# A nanobody against a barstar-domain protein

The target is an Actinomycetota protein, possibly a single domain of it, related to barstar, the inhibitor of the ribonuclease barnase.

Target sequence: MSADSRVPGPLGPLDPLRHGELRGVWWWPGESEESDAPDLVDAADLLVTVADVLEWHSVVLDTSLCEGKESFLQTCSDSFALPSWFGMNWDALVDCLSDLDVGESMGLLIVWRGWQALAAAAPDEFAVALEVLDESAARWEADGVPGAVLLVGGAPEGVVELGVRRLGER

Starting nanobody: QVQLVESGGGLVQAGGSLRLSCAASGFRSSYALRYWYRQAPGKEREWVAAIFSFPGSIEYADSVKGRFTISRDNAKNTVYLQMNSLKPEDTAVYYCYVIPYGGYWGQGTQVTVSA

Co-folded model of the target and the binder:
Amino acid sequence: MSADSRVPGPLGPLDPLRHGELRGVWWWPGESEESDAPDLVDAADLLVTVADVLEWHSVVLDTSLCEGKESFLQTCSDSFALPSWFGMNWDALVDCLSDLDVGESMGLLIVWRGWQALAAAAPDEFAVALEVLDESAARWEADGVPGAVLLVGGAPEGVVELGVRRLGER
Amino acid sequence: QVQLVESGGGLVQAGGSLRLSCAASGFRSSYALRYWYRQAPGKEREWVAAIFSFPGSIEYADSVKGRFTISRDNAKNTVYLQMNSLKPEDTAVYYCYVIPYGGYWGQGTQVTVSA
């Protein structure tokens, strides 16, 4: 049984993960860009499943309760199991994320759900968080590890320009 | 618990049509990857068609392109496969398959196309 037999069909917009080609920060808004339909199945579960089959390391970053810098950094500390000496600042976050141990994994996938809370409550901090994650992904790639951050879910009302490339578009 | 139930199979003459249904319960997701596969006697299971929630895209295996159409009804949590211009080579058990949660298969529905 090969890894391809566990996910034997095409992955559509996720096929770049299969080829180790996806890098940086991307947005996957869901079934509809302006969707208001409830979704009982979390995109994180799908993406973790796909990552496991592709032998990628994955982390779910759930920031649905984060409305500012401090709560975001604490959530990162918890989600990435950062060391107790983590300095709770943006520069420290880049350094810690760039040093994540992915073992023998073929890549690293961060699934960012609940990003809407920070984007709405603290848009300047949200912009910095995006830059930090994009810089971290660049550092992983420089070390030979393909890495992607996928923001999942639709944009909150009032967020007009997300500034993040949408998965599946050129 | 996730369940997938295929229906709509049967015996049909070459050139005929059938419509398969796959009703799902135990999940609903705009992010699910939903597939039709088939397995002919003595052969390995092969992918036939896929439908992705977002961006809304559809893909077909070359052997069925232009003859089969996959679609879905989110209100019924059901995926369909309209099969036209059927050939004896399309004879197989047809399965639906969904990701996430490590992947789930239905029990299959038999399609038999007589020459």

The site on the target comprises a proline- and glycine-rich loop from Val7 to Pro13, the strand residue Trp28 with nearby Gly30 and Glu31, and a largely helical stretch from Asp39 to Val53 that mixes acidic and nonpolar side chains. Numbering runs sequentially along each chain and follows no antibody scheme. All structures and outcomes here are computed, and none has been tested by experiment. Each variant is built on the current lead, initially the starting nanobody, and compared with it.

1. R28L+Y35M+E59D scores far below the current lead. In the lead's CDR1, Arg28 makes a main-chain hydrogen bond with target Leu40, while Tyr35 lies against target Gly9 and Pro10 and bonds to the Pro10 backbone. Glu59 in CDR2 also touches that proline. The variant has no reliable docking. Methionine lacks tyrosine's ring and hydroxyl, a plausible cost, but the three effects cannot be separated.

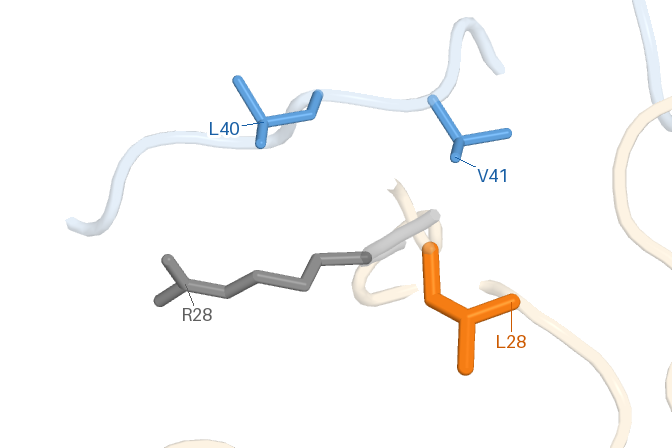
R28L, overlaid on the earlier pose, beside target Leu40 and Val41, with the old side chain gray, the new one orange and target residues blue. These views use one predicted model apiece and draw its polar contacts as dashes; the discussion ignores those that don't recur across predictions.

2. S30P+A50S+G102S is strongly disfavored by the calculation. The binder's Ser30 rests on target Glu31 and bonds through its backbone to target Asp39, whereas Ala50 and Gly102 make little or no contact. Proline removes an amide hydrogen and restricts the loop, which may contribute to the loss of a defined complex.

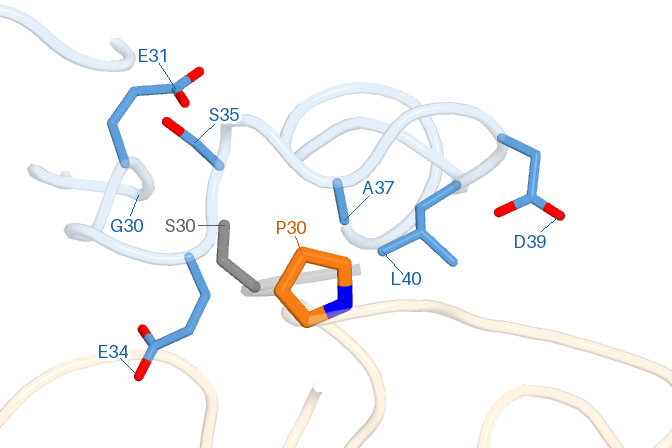
S30P near target Glu31 and Asp39.

3. S29R+Y31L+Y101F is much less likely to bind, by the model. The binder gives up Ser29's hydrogen bond to the target Val41 backbone and Tyr101's hydroxyl near target Asp45. It also loses Tyr31, which covers target Trp28, Pro29, Gly30 and Ala43 and bonds to the backbone there. Leucine can reproduce neither that flat surface nor the bonding, though its share of the decline is unknown.

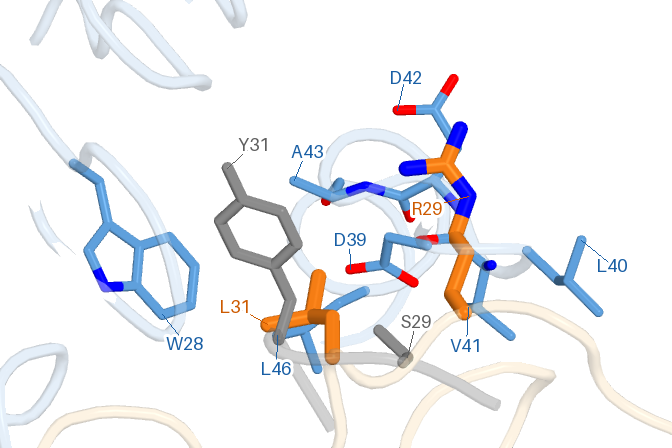
Y31L and S29R, overlaid on the earlier pose, near target Trp28, Val41 and Ala43.

4. P55A scores level with the current lead and is not kept. Pro55 in CDR2 only grazes target Leu167, and alanine finds no lasting partner. Elsewhere, the binder's Tyr101 lets go of target Asp45, suggesting that neither this contact nor the proline ring is essential.

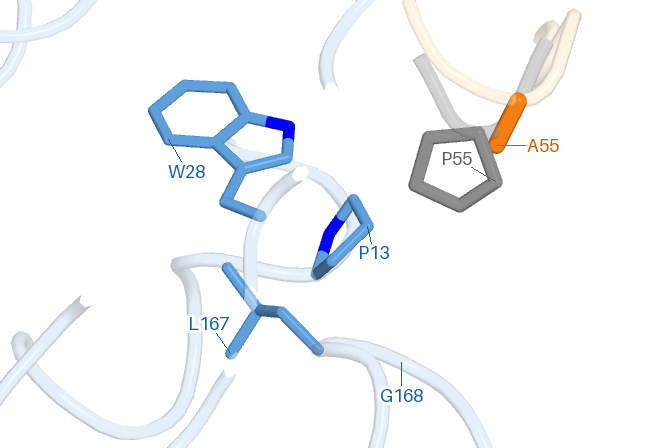
P55A near target Pro13, Trp28 and Leu167.

5. S30G+P55S+G102A is expected to reduce affinity sharply, and no dependable pose emerges. Glycine removes the binder side chain resting on target Glu31 and may loosen CDR1. The other substitutions alter marginal contacts with target Leu167 and Thr49, so the contacts say little about the size of the drop.

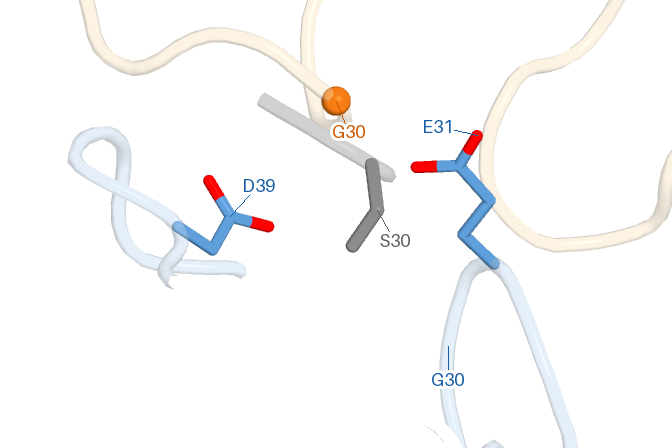
S30G, overlaid on the earlier pose, near target Gly30, Glu31 and Asp39.

6. P100R falls far below the current lead. Pro100 in CDR3 sits against target Val41 and Leu46, and with arginine the model cannot place the binder convincingly. A positive charge might seem suited to the target's nearby Asp42 and Asp45, but a charged group probably fits poorly at this nonpolar spot.

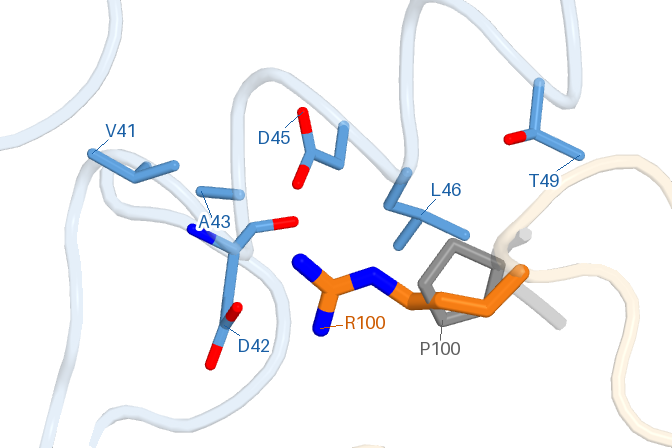
P100R among target Val41, Asp42, Asp45 and Leu46.

7. With S29K+L33P+P55Y, the model finds binding much less likely. The binder loses Ser29's bond to target Val41 and Leu33's hydrophobic contact with target Leu46, and gains a bulky ring near target Leu167. Proline could also distort the strand at position 33. Any of these might account for the uncertain docking.

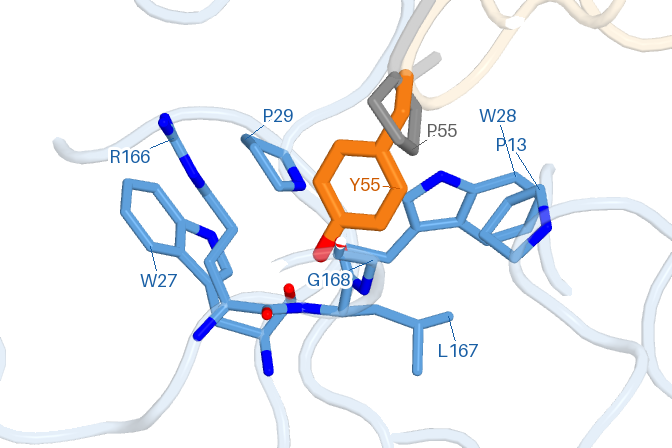
P55Y, overlaid on the earlier pose, near target Pro13, Trp28 and Leu167.

8. S30T+Y31R+E59S is heavily disfavored, leaving no trustworthy complex. Removing the binder's Glu59 should relieve repulsion from target Asp15, but any benefit is hidden. Threonine adds a branch beside target Glu31, and arginine replaces the ring against target Trp28, perhaps the larger disturbance.

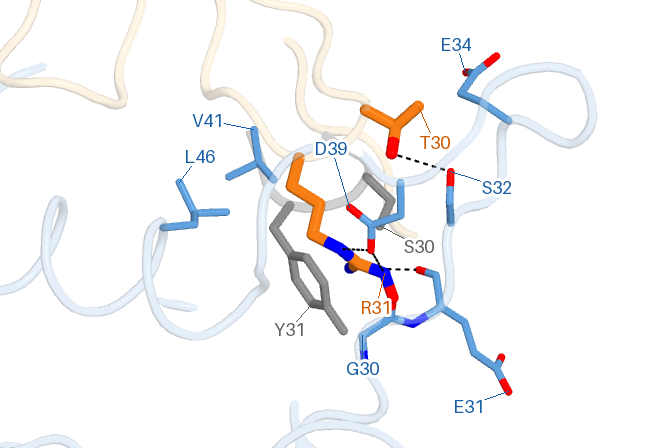
Y31R and S30T near target Glu31, Asp39 and Leu46.

9. S29N+Y35H+P100S scores well below the current lead, a large loss with no settled pose. Binder positions 29 and 100 both touch target Val41, and serine offers it less nonpolar surface than proline does. Histidine keeps a ring at 35 but may be too short to bond to the target Pro10 backbone.

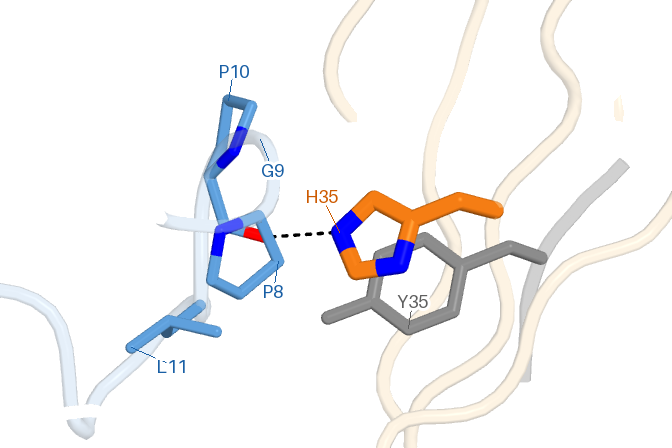
Y35H beside target Pro8, Gly9, Pro10 and Leu11.

10. P55M is expected to reduce affinity. The binder's faint contact with target Leu167 gives way to an uncertain pose. Since alanine is tolerated here, the likelier problem is methionine's length, which this edge of the interface may not accommodate.

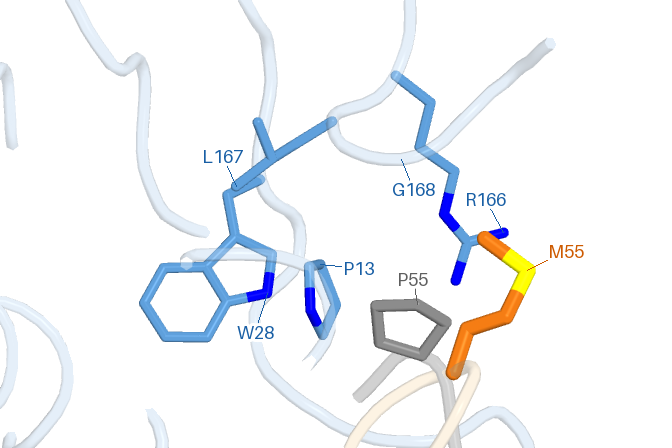
P55M near target Pro13, Trp28 and Leu167.

11. F54H leaves the prediction essentially unchanged and is set aside. Like the binder's Phe54, histidine lies on target Trp28, and it also reaches target Arg166 and bonds to the Leu167 backbone. Meanwhile, binder Tyr101 loses its bond to target Asp45. Either ring appears adequate, and the added contacts bring no net gain.

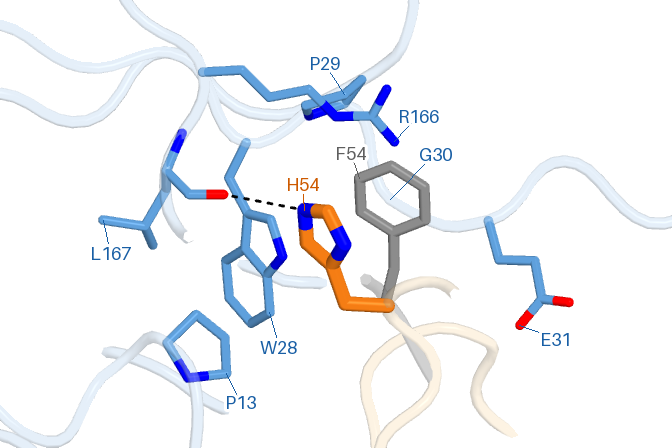
F54H beside target Trp28, Arg166 and Leu167.

12. S29F+P55L+Y97S is less likely to bind, by the model, and its placement is unresolved. Phenylalanine cannot make the side-chain bond from binder Ser29 to target Val41, and leucine may crowd position 55 as methionine seems to. The binder's Tyr97 only brushes target Arg6 in the lead.

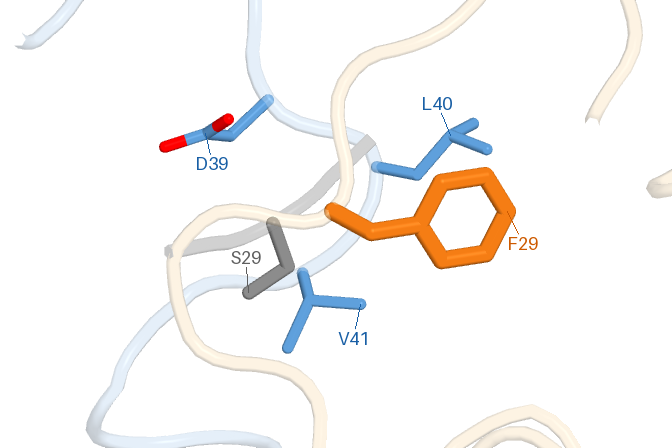
S29F near target Asp39, Leu40 and Val41.

13. P100V+Y101S+G103P scores above the current lead and replaces it. In CDR3, Val100 keeps the contact with target Val41 but not Leu46. Ser101 retains the main-chain bond to target Thr49 while giving up tyrosine's contacts with Val41 and Asp45, and Pro103 has no steady partner. Binder Tyr97 now meets target Pro8, and binder Asn74 releases target Glu31. With so much contact lost, the gain may come from loop shape, though no substitution is isolated.

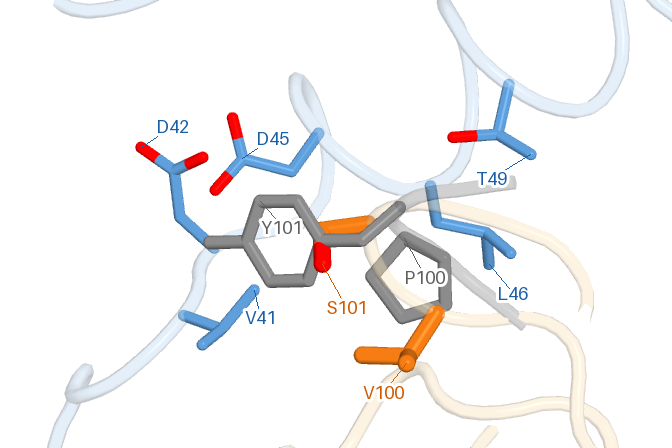
Y101S and P100V near target Val41, Asp45, Leu46 and Thr49.

14. The calculation strongly disfavors S30F+Y35N+E59R and finds no clear pose. The binder's Ser30, now only skimming target Ser32, becomes a large hydrophobe in acidic surroundings. Arg59 could complement target Asp15, but it arrives together with the loss of the Tyr35 ring from target Gly9 and Pro10.

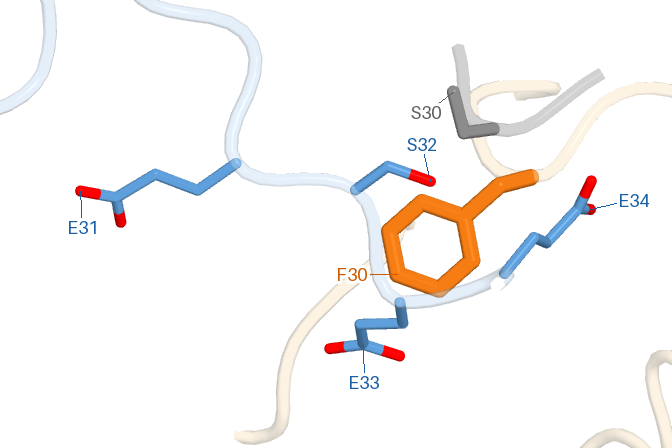
S30F, overlaid on the earlier pose, near target Glu31, Ser32, Glu33 and Glu34.

15. L33I+R34M+S53F is expected to enhance affinity and becomes the current lead. The binder's Ile33 preserves leucine's hydrophobic contact with target Leu46. Neither Met34 nor Phe53 steadily touches the target, but binder Tyr31 gains a bond to the target Glu31 backbone. The substitutions may act indirectly, by settling CDR1 and CDR2.

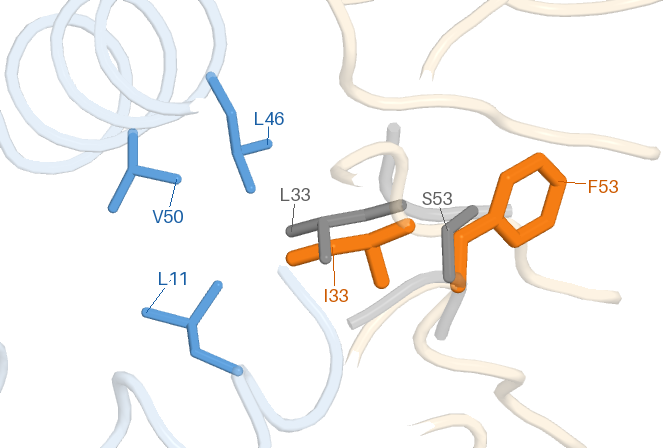
L33I and S53F, with target Leu11, Leu46 and Val50.

16. S30N+V100Y+G102D scores about the same as the current lead, which stays. Binder Asn30 gains a hydrogen bond to target Glu31, Tyr100 keeps a main-chain bond to target Thr49, and Asp102 loses the one glycine made. Binder positions 29 and 100 both leave target Val41, while CDR1 picks up contacts with target Asp39 and Asp42. Gains and losses may cancel. Tyrosine's acceptance suggests that bulk alone does not explain the result with arginine at 100.

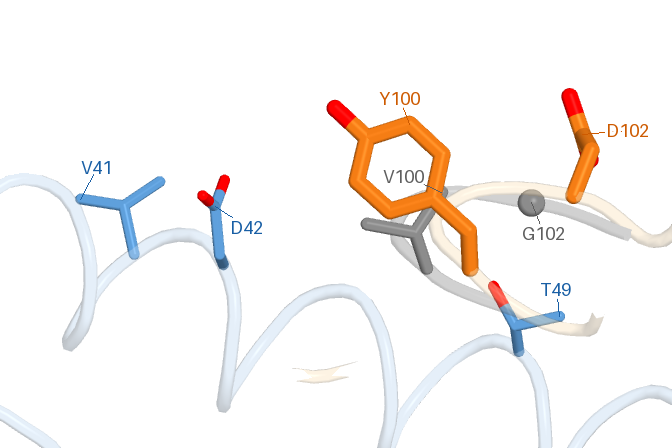
V100Y and G102D near target Val41, Asp42 and Thr49.

17. I99L is favored by the calculation and is adopted. The binder's Ile99 touches target Leu46 and Thr49, whereas leucine touches only Thr49, and binder Ser101 loses its main-chain bond to that threonine. The contacts do not explain the gain, although moving the branch away from the backbone may ease the fit of CDR3.

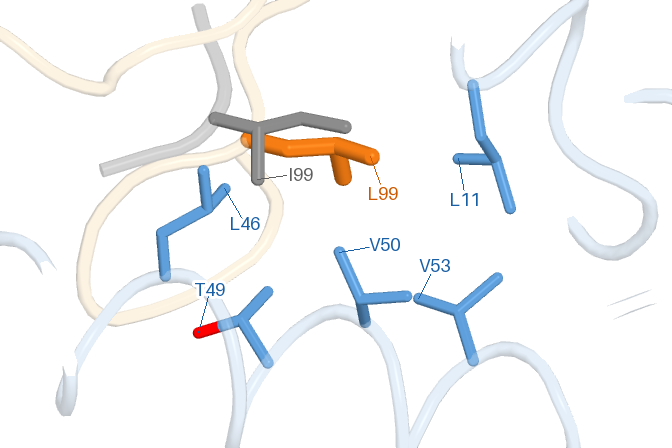
I99L near target Leu46, Thr49, Val50 and Val53.

The best design carries L33I+R34M+S53F+I99L+P100V+Y101S+G103P. It scores far above the starting nanobody, and its interface is predicted with confidence.

Final nanobody: QVQLVESGGGLVQAGGSLRLSCAASGFRSSYAIMYWYRQAPGKEREWVAAIFFFPGSIEYADSVKGRFTISRDNAKNTVYLQMNSLKPEDTAVYYCYVLVSGPYWGQGTQVTVSA

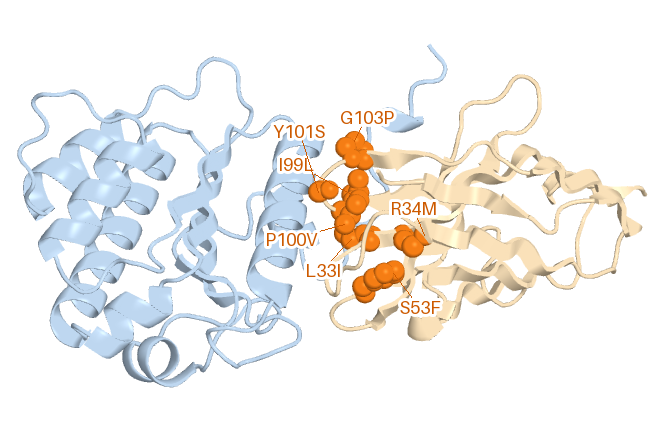
The final complex, with the target pale blue, the binder pale orange and the substituted side chains as orange spheres.

The predictions favor a binder that lays aromatic rings along the target's Gly9 to Pro13 loop. Binder Tyr35, Trp47 and Phe52 supply that surface, and Tyr35 and Tyr37 bond to the loop's backbone. Binder Tyr31 spans target Trp28 and the helical Asp42, Ala43 and Leu46, while position 54 meets Trp28 with either phenylalanine or histidine. A branched hydrophobe at binder position 33 covers target Leu11 and Leu46, and a small polar Ser30 bonds to target Asp39. At target Thr49, the model prefers leucine over isoleucine at binder position 99, with main-chain bonds from Val100 and Gly102.

The clearest things to avoid are arginine at binder position 100 and a long side chain such as methionine at 55. Every variant replacing Tyr31 or Tyr35 also fares badly, though always alongside other substitutions. Added contacts alone do not predict improvement here: the favored variants keep the aromatic core and adjust the residues around it.